Designing a nanobody against a DUF4625 domain-containing protein

This site on a DUF4625 domain-containing protein from a Bacteroidota bacterium posed a problem of mixed chemistry. A binder had to cover aromatic and aliphatic side chains while also accommodating an acidic loop, whose charges are costly to take out of water.

Target sequence: MKKFIPLISILTIIAFSCAKDQKATIRFCDFISLNEPCIGESTEFPVKSKVWVLLKLNTPSNGETITGNLYALNGNKKVFIGAQDFKLDPGESYAIDYMVFNDRGEFMVEFINEEGNSLVKKRIKIL

Starting nanobody: QVQLQESGGGLVQAGGSLRLSCAASGNINTIYRLGWYRQAPGKEREFVAAINGVFGPAYADSVKGRFTISRDNAKNTVYLQMNSLKPEDTAVYYCASNNKDYWGQGTQVTVSS

A model of the two together, with the target as the first chain:
Amino acid sequence: MKKFIPLISILTIIAFSCAKDQKATIRFCDFISLNEPCIGESTEFPVKSKVWVLLKLNTPSNGETITGNLYALNGNKKVFIGAQDFKLDPGESYAIDYMVFNDRGEFMVEFINEEGNSLVKKRIKIL
Amino acid sequence: QVQLQESGGGLVQAGGSLRLSCAASGNINTIYRLGWYRQAPGKEREFVAAINGVFGPAYADSVKGRFTISRDNAKNTVYLQMNSLKPEDTAVYYCASNNKDYWGQGTQVTVSS
Repeated sequence: MKKFIPLISILTIIAFSCAKDQKATIRFCDFISLNEPCIGESTEFPVKSKVWVLLKLNTPSNGETITGNLYALNGNKKVFIGAQDFKLDPGESYAIDYMVFNDRGEFMVEFINEEGNSLVKKRIKIL
Repeated sequence: QVQLQESGGGLVQAGGSLRLSCAASGNINTIYRLGWYRQAPGKEREFVAAINGVFGPAYADSVKGRFTISRDNAKNTVYLQMNSLKPEDTAVYYCASNNKDYWGQGTQVTVSS
């Protein structure tokens, strides 16, 4: 009997290709140090807590500024609420800083380059 | 309140090697990144290498393959092994913590031709 390629395999390929089209990754952590990498990695955090944001670029920086735009999500609408610059030196491929969210809700962090191109975006829930 | 102290600089002939050290003290548990920077006379300070707890080491293109950053897990010290040194590597080398919040005083590296 000949086996057919399952539809799940096709969906897996598409999802893998979409993930490879991202130009960066975001991780959110409770705590970070040289000895204690990304502790408490999550997408949900308490209001007014320090949320460490780890940005990894797929290609090293040219020394351009990378901006983290913050949006509040309300149903299908997103509302810009602020921005935070993540500085990288030429040749660096990662940046680490923290954010503090003063309001509960669902938010999106989107990193853009100086040309306005979206590099990566990730949702975060503040409880 | 982090204090950083560089050491290991000196005079070396082109093609030679040096090993720099950056010793950290104070609130060391707040350190998540240590980076090496250098500044030659009349030039802007430039990135050399960095190490952190999450990602692998990063290097400027001008030093890749010649310089290696490392950390002793038991010590609050980061090292920069500099091999195949060139006259253009001549600079004061600085260690900086995190997003360049704290800096050492620097150590002079001079590479003669």

All structures and binding outcomes here were computed, and none was measured. Numbering runs sequentially along each chain, with no antibody scheme.

The first variant was p.Tyr32Phe + p.Asn52Tyr + p.Gly53Phe. Binder Tyr32 in CDR1 sat against target Ile32, Ser33, Trp52 and Ile96. In CDR2, Asn52 hydrogen-bonded to target Tyr94, and Gly53 grazed target Ser33, Leu34 and Pro37. The predicted effect on binding was strongly unfavorable. No reliable pose emerged, possibly because two added rings crowded CDR2.

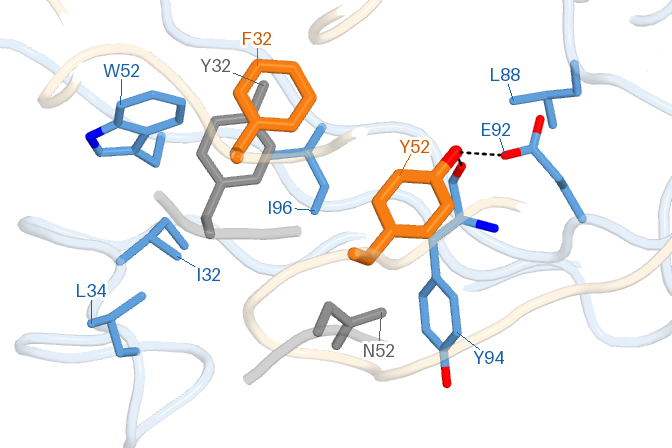
Binder p.Tyr32Phe + p.Asn52Tyr near target Trp52, Tyr94 and Ile96, with old side chains gray, new ones orange and target residues blue. Here and below, any dashes link polar atoms that lie close in one sampled model; the description keeps to bonds found in a majority of the models.

In p.Asn29Thr + p.Arg33Tyr + p.Gly53Leu, binder Gly53 changed along with two CDR1 residues: Asn29, which brushed target Phe31 and Ser33, and Arg33, salt-bridged to target Glu92. The modelled pairing with the target was less favorable. Its geometry was uncertain, but tyrosine could not have replaced arginine's charge.

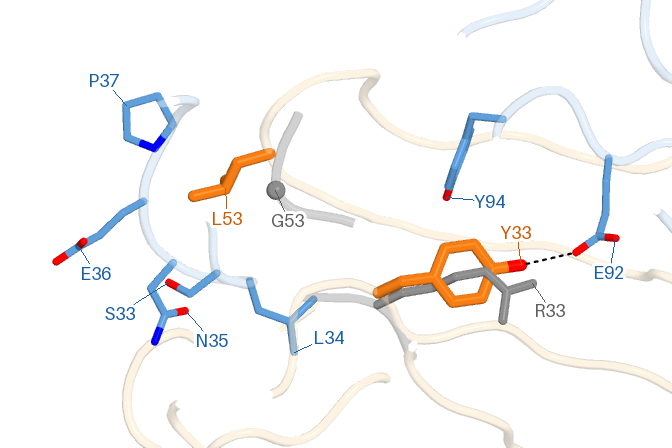
Binder p.Gly53Leu + p.Arg33Tyr near target Leu34, Pro37 and Glu92.

Next, p.Asn29Phe + p.Ile31Ala replaced the binder's peripheral Asn29 and its Ile31, which met target Leu34 through packing and a backbone hydrogen bond. This variant showed much poorer predicted binding. With no dependable pose, the cause stayed unclear.

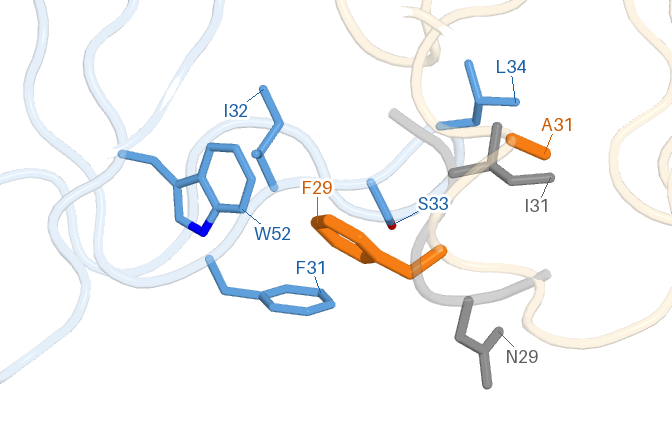
Binder p.Asn29Phe + p.Ile31Ala, overlaid on the earlier pose, near target Phe31 and Leu34.

The variant p.Tyr32Ser + p.Asn52Tyr + p.Gly53Gln revisited the positions facing target Trp52, Tyr94 and Pro37. Applied to the starting design, it strongly disfavored computed binding. It could not be placed confidently; losing the CDR1 ring and crowding CDR2 were both plausible causes.

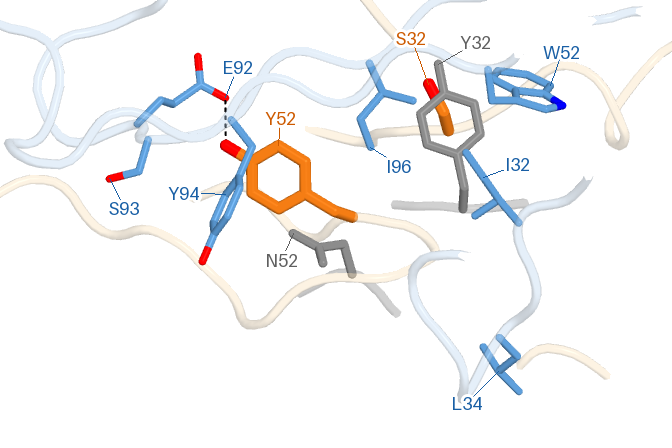
Binder p.Tyr32Ser + p.Asn52Tyr near target Trp52, Tyr94 and Ile96.

With p.Tyr32Glu + p.Val54Phe, the same CDR1 ring changed alongside CDR2 Val54, which lay against target Pro37 and Leu54. Versus the start, predicted binding was far weaker. No trustworthy pose resulted, and a carboxylate probably suited the hydrophobic patch around target Trp52 poorly.

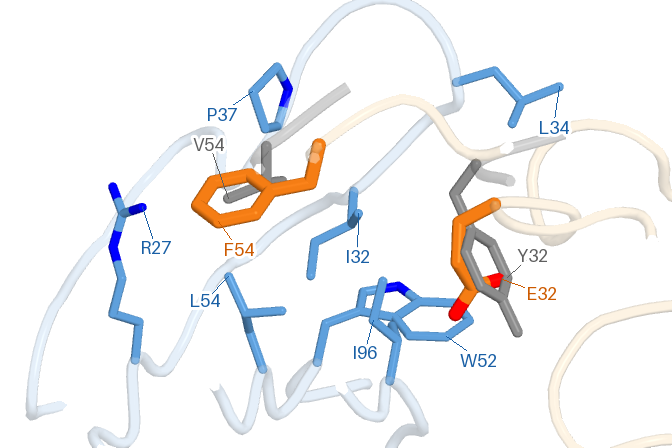
Binder p.Tyr32Glu + p.Val54Phe near target Pro37, Trp52 and Leu54.

Then came p.Gly56Leu + p.Tyr59Leu + p.Asn99Ser. CDR2 Gly56 and Tyr59 skimmed target Tyr94 and Gly91, respectively, while CDR3 Asn99 hydrogen-bonded to the backbone of target Ile96. Carrying these substitutions, the binder was impaired in predicted binding. The pose was unresolved, though serine may have been too short to keep that bond.

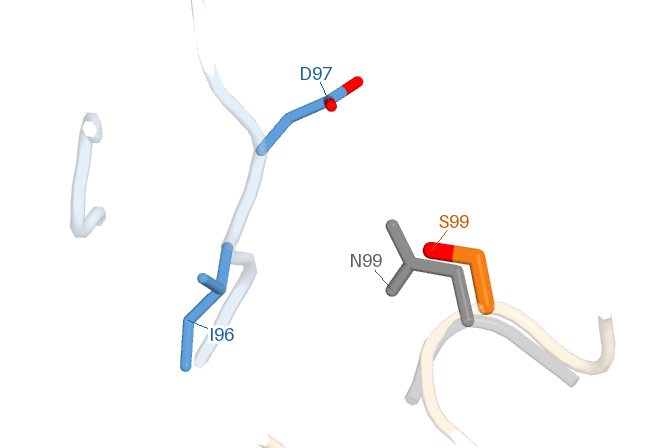
Binder p.Asn99Ser near target Ile96 and Asp97.

The pair p.Asn52Asp + p.Phe55Val altered CDR2, where Asn52 touched target Tyr94 and Ile96, and Phe55 covered target Leu54, Leu55, Lys56 and Tyr94. The computed effect was essentially null, so the starting design stayed. Binder Asp52 kept the hydrogen bond to target Tyr94, and binder Val55 still reached target Leu54 and Tyr94. New contacts elsewhere, including a bond from binder Tyr32 to the target Ile96 backbone, perhaps offset the lost packing.

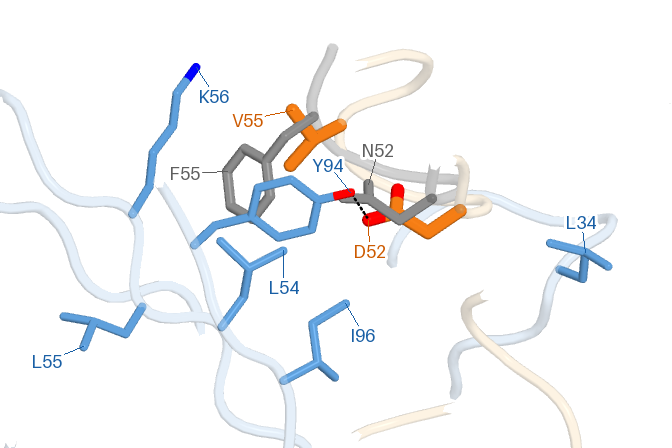
Binder p.Phe55Val + p.Asn52Asp near target Leu54, Lys56 and Tyr94.

In p.Ile31His + p.Tyr32Met + p.Lys100Asn, the CDR1 residues on target Leu34 and Trp52 changed together with CDR3 Lys100, a salt-bridge partner of target Asp89. The predicted match to the target was far less favorable. There was no credible pose, and either altered packing or the missing charge could have contributed.

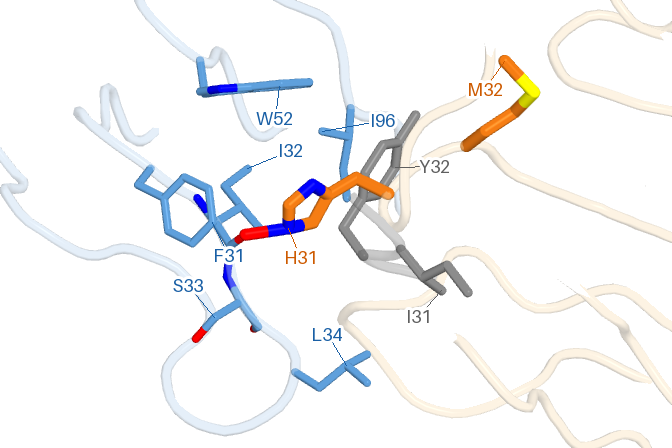
Binder p.Ile31His + p.Tyr32Met near target Leu34, Trp52 and Ile96.

The variant p.Ile31Tyr + p.Tyr32Asp + p.Ala58Gly changed that CDR1 pair and CDR2 Ala58, which rested on target Tyr94. It showed much poorer modelled binding. It found no settled pose, again consistent with an acid being unwelcome at binder position 32.

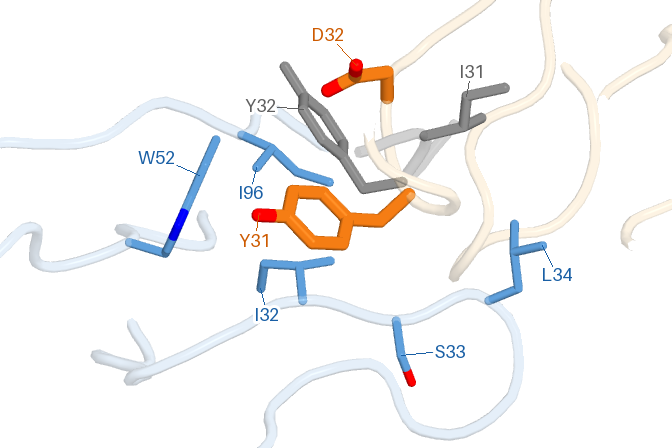
Binder p.Ile31Tyr + p.Tyr32Asp near target Ile32, Leu34 and Trp52.

Next, p.Ile31Met + p.Gly56Ile replaced the isoleucine bonded to target Leu34 and the glycine beside target Tyr94. Applied to the start, it disfavored predicted binding. The binder shifted: its Ile56 lay against target Tyr94, but its Met31 had no lasting contact and its Tyr32 left target Ile32 and Ser33. The gains apparently did not repay the loosening of CDR1.

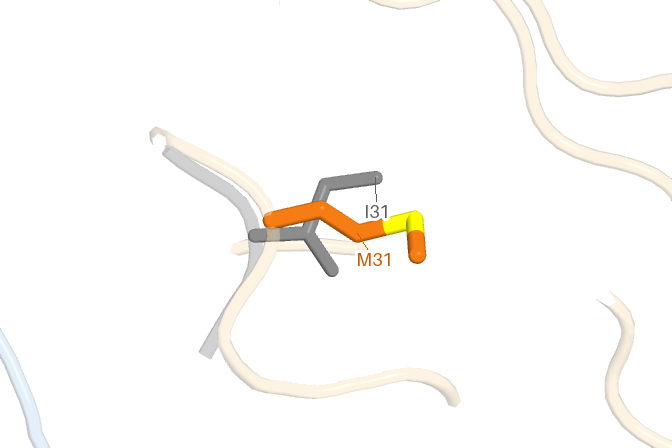
Binder p.Ile31Met, with the old binder overlaid on the new pose and no target residue close enough to draw.

The pair p.Gly53Pro + p.Val54Gly replaced the lightly contacting CDR2 glycine and the valine on target Pro37 and Leu54. Versus the start, predicted binding was stronger, and this became the best design so far. Binder Pro53 nestled against target Ile32 and Ile96, and binder Gly54 made a backbone hydrogen bond to target Arg27, although binder Asn52 lost its bond to target Tyr94. Proline followed by glycine often favors a tight turn, so the two may have worked together.

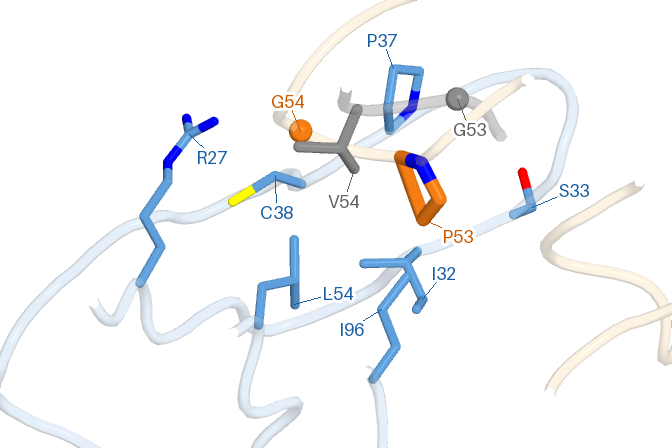
Binder p.Val54Gly + p.Gly53Pro near target Arg27, Ile32 and Ile96.

On that background, p.Ile31Leu + p.Tyr32Val + p.Gly54Ala altered the residues meeting target Leu34, Trp52 and Arg27. Carrying them, the binder was severely impaired in computed binding. No clear pose formed; valine may have been too small to replace the ring.

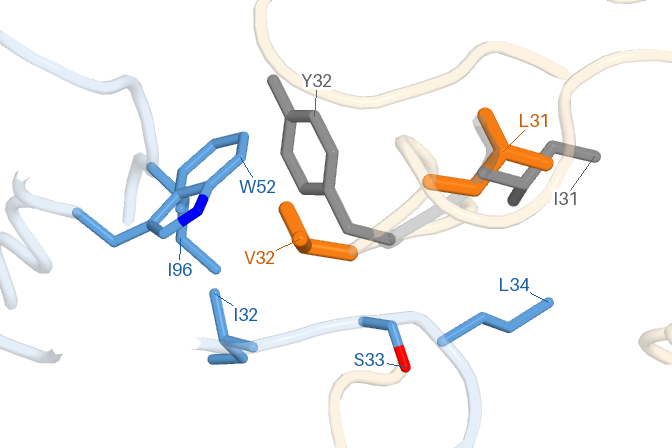
Binder p.Tyr32Val + p.Ile31Leu near target Leu34, Trp52 and Ile96.

Then came p.Arg33Trp + p.Ile51Tyr + p.Lys100Asn. Binder Arg33 paired with target Glu92, CDR2 Ile51 touched target Leu34, and binder Lys100 now engaged target Asp89, Glu92 and the Lys87 backbone. The predicted effect was strongly unfavorable. The pose was indeterminate, but removing two cations opposite the acidic loop was a likely cause.

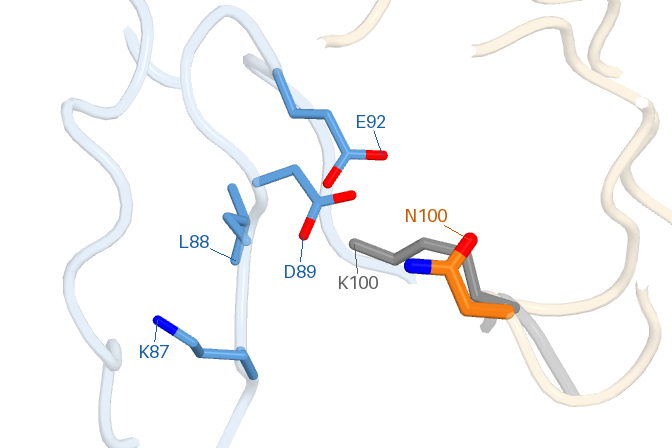
Binder p.Lys100Asn, overlaid on the earlier pose, near target Lys87, Asp89 and Glu92.

The next variant was p.Leu34Met + p.Phe55Met + p.Ala58Leu. Binder Leu34 in CDR1 touched the target's own Leu34, while binder Phe55 and Ala58 shared target Tyr94, the ring also covering target Arg27 and residues 54 to 56. The modelled pairing was less favorable. In a shifted pose, binder Met34 only grazed its partner, binder Met55 kept only target Tyr94, and binder Leu58 met target Gly91 and Glu92. Reduced hydrophobic packing probably contributed.

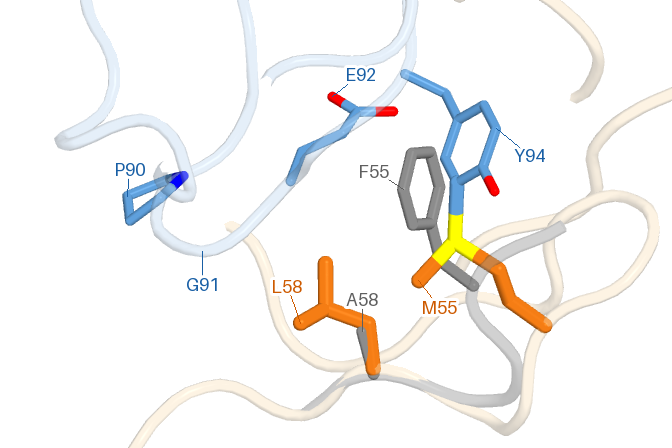
Binder p.Phe55Met + p.Ala58Leu near target Gly91, Glu92 and Tyr94, with the old binder overlaid on the new pose.

With p.Ile31Glu + p.Phe55Tyr + p.Asn99Ser, that CDR2 ring changed along with the residues bonded to the backbones of target Leu34 and Ile96. The variant showed much poorer predicted binding. It lacked a reliable pose, perhaps because of a charge beside target Leu34 or the shortened CDR3 side chain.

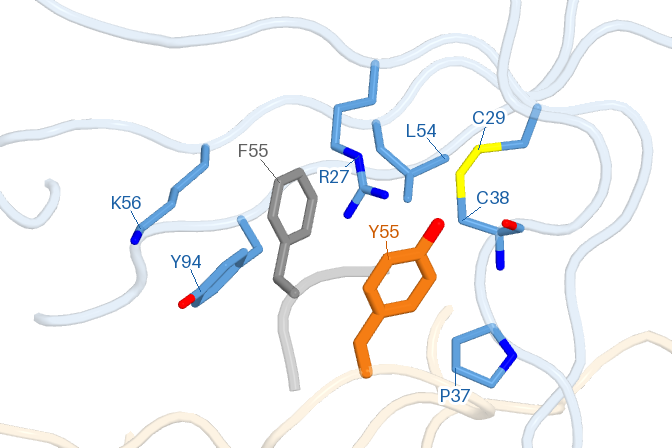
Binder p.Phe55Tyr, overlaid on the earlier pose, near target Arg27, Leu54 and Tyr94.

The variant p.Tyr32Phe + p.Gly56Glu + p.Lys100Arg replaced the ring on target Trp52, a glycine now without a stable contact, and the lysine at the target's acidic loop. Applied to the best design so far, it strongly favored predicted binding and was carried forward. Binder Phe32 kept the tyrosine's packing partners, and binder Arg100 bridged target Asp89 and Glu92. Binder Glu56 gained a salt bridge to target Lys56 and a hydrogen bond to target Tyr94. Nearby, binder Gly54 traded target Arg27 for a backbone bond with target Leu34. The new polar contacts and arginine's broad charged group may both have helped, but no substitution was tested alone.

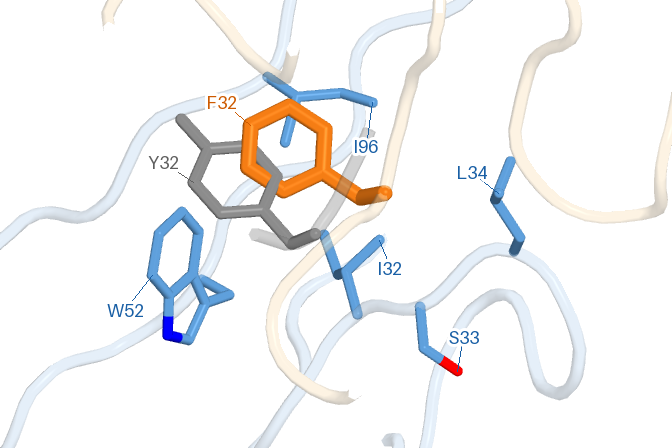
Binder p.Tyr32Phe near target Ile32, Ser33, Trp52 and Ile96.

Within CDR1, p.Ile28Thr + p.Thr30Ser + p.Ile31Leu changed two residues without persistent contacts and the isoleucine on target Leu34. Versus the best design so far, computed binding was stronger, and all three were kept. Binder Thr28 and Ser30 still had no steady partners, while binder Leu31 retained the backbone bond. The contacts did not explain the gain.

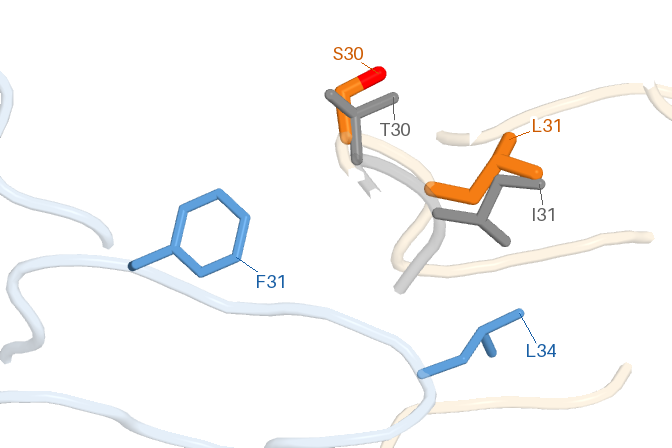
Binder p.Ile31Leu + p.Thr30Ser near target Phe31 and Leu34.

Next was p.Ala50Lys + p.Glu56Ile + p.Arg100Leu. CDR2 Ala50 brushed target Glu92, binder Glu56 bonded to target Tyr94, and binder Arg100 lay along target Lys87 while bridging target Asp89 and Glu92. Carrying these, the binder was greatly impaired in predicted binding. Its Lys50 paired with both acids, but its Leu100 lost contact and its Ile56 offered only packing. A cation at a new position apparently could not cover those losses.

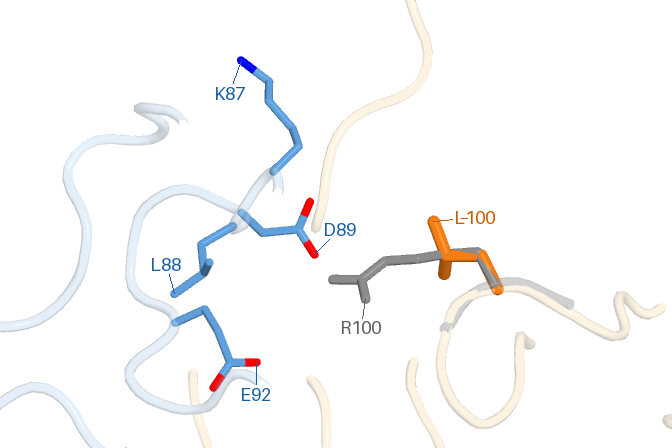
Binder p.Arg100Leu near target Lys87, Asp89 and Glu92.

In p.Leu31Val + p.Gly54Ala + p.Arg100Leu, the same arginine changed with both residues bonded to the target Leu34 backbone. The computed effect was strongly unfavorable. The pose moved: binder Val31 kept its bond, binder Ala54 switched to target Arg27 and Pro37, and binder Leu100 again had no steady partner. Losing the arginine was the likeliest cause, though it was not isolated.

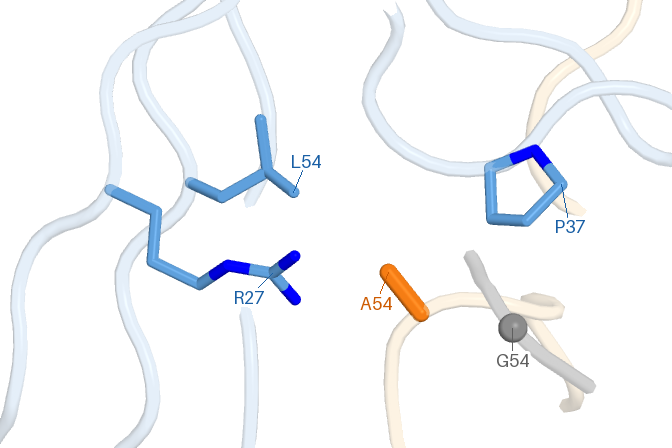
Binder p.Gly54Ala near target Arg27, Pro37 and Leu54, with the old binder overlaid on the new pose.

The best design overall carried p.Ile28Thr + p.Thr30Ser + p.Ile31Leu + p.Tyr32Phe + p.Gly53Pro + p.Val54Gly + p.Gly56Glu + p.Lys100Arg. It had a confidently modelled interface and was predicted to bind far better than the start.

Final sequence: QVQLQESGGGLVQAGGSLRLSCAASGNTNSLFRLGWYRQAPGKEREFVAAINPGFEPAYADSVKGRFTISRDNAKNTVYLQMNSLKPEDTAVYYCASNNRDYWGQGTQVTVSS

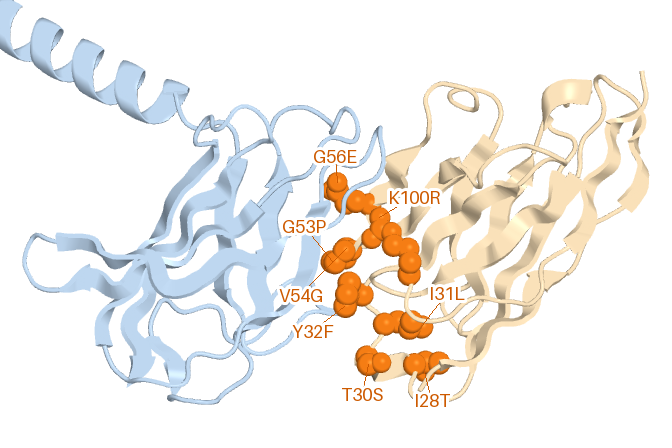
The whole final complex, with the target pale blue, the binder pale orange and side chains that differ from the start as orange spheres.

The predictions favored an aromatic ring at binder position 32 against target Ile32, Trp52 and Ile96, and cations at binder positions 33 and 100 facing target Asp89 and Glu92. In CDR2 they favored Pro53 with Gly54, plus Glu56 as a hydrogen-bond partner for target Tyr94. Backbone bonds from binder Leu31 and Gly54 held target Leu34, while binder Asn99 held the target Ile96 backbone.

They disfavored variants with a nonaromatic residue at binder position 32, a neutral one at 33 or 100, tyrosine at 52, a long side chain at 53, or serine at 99. Every variant combined substitutions, so these preferences remained inferences.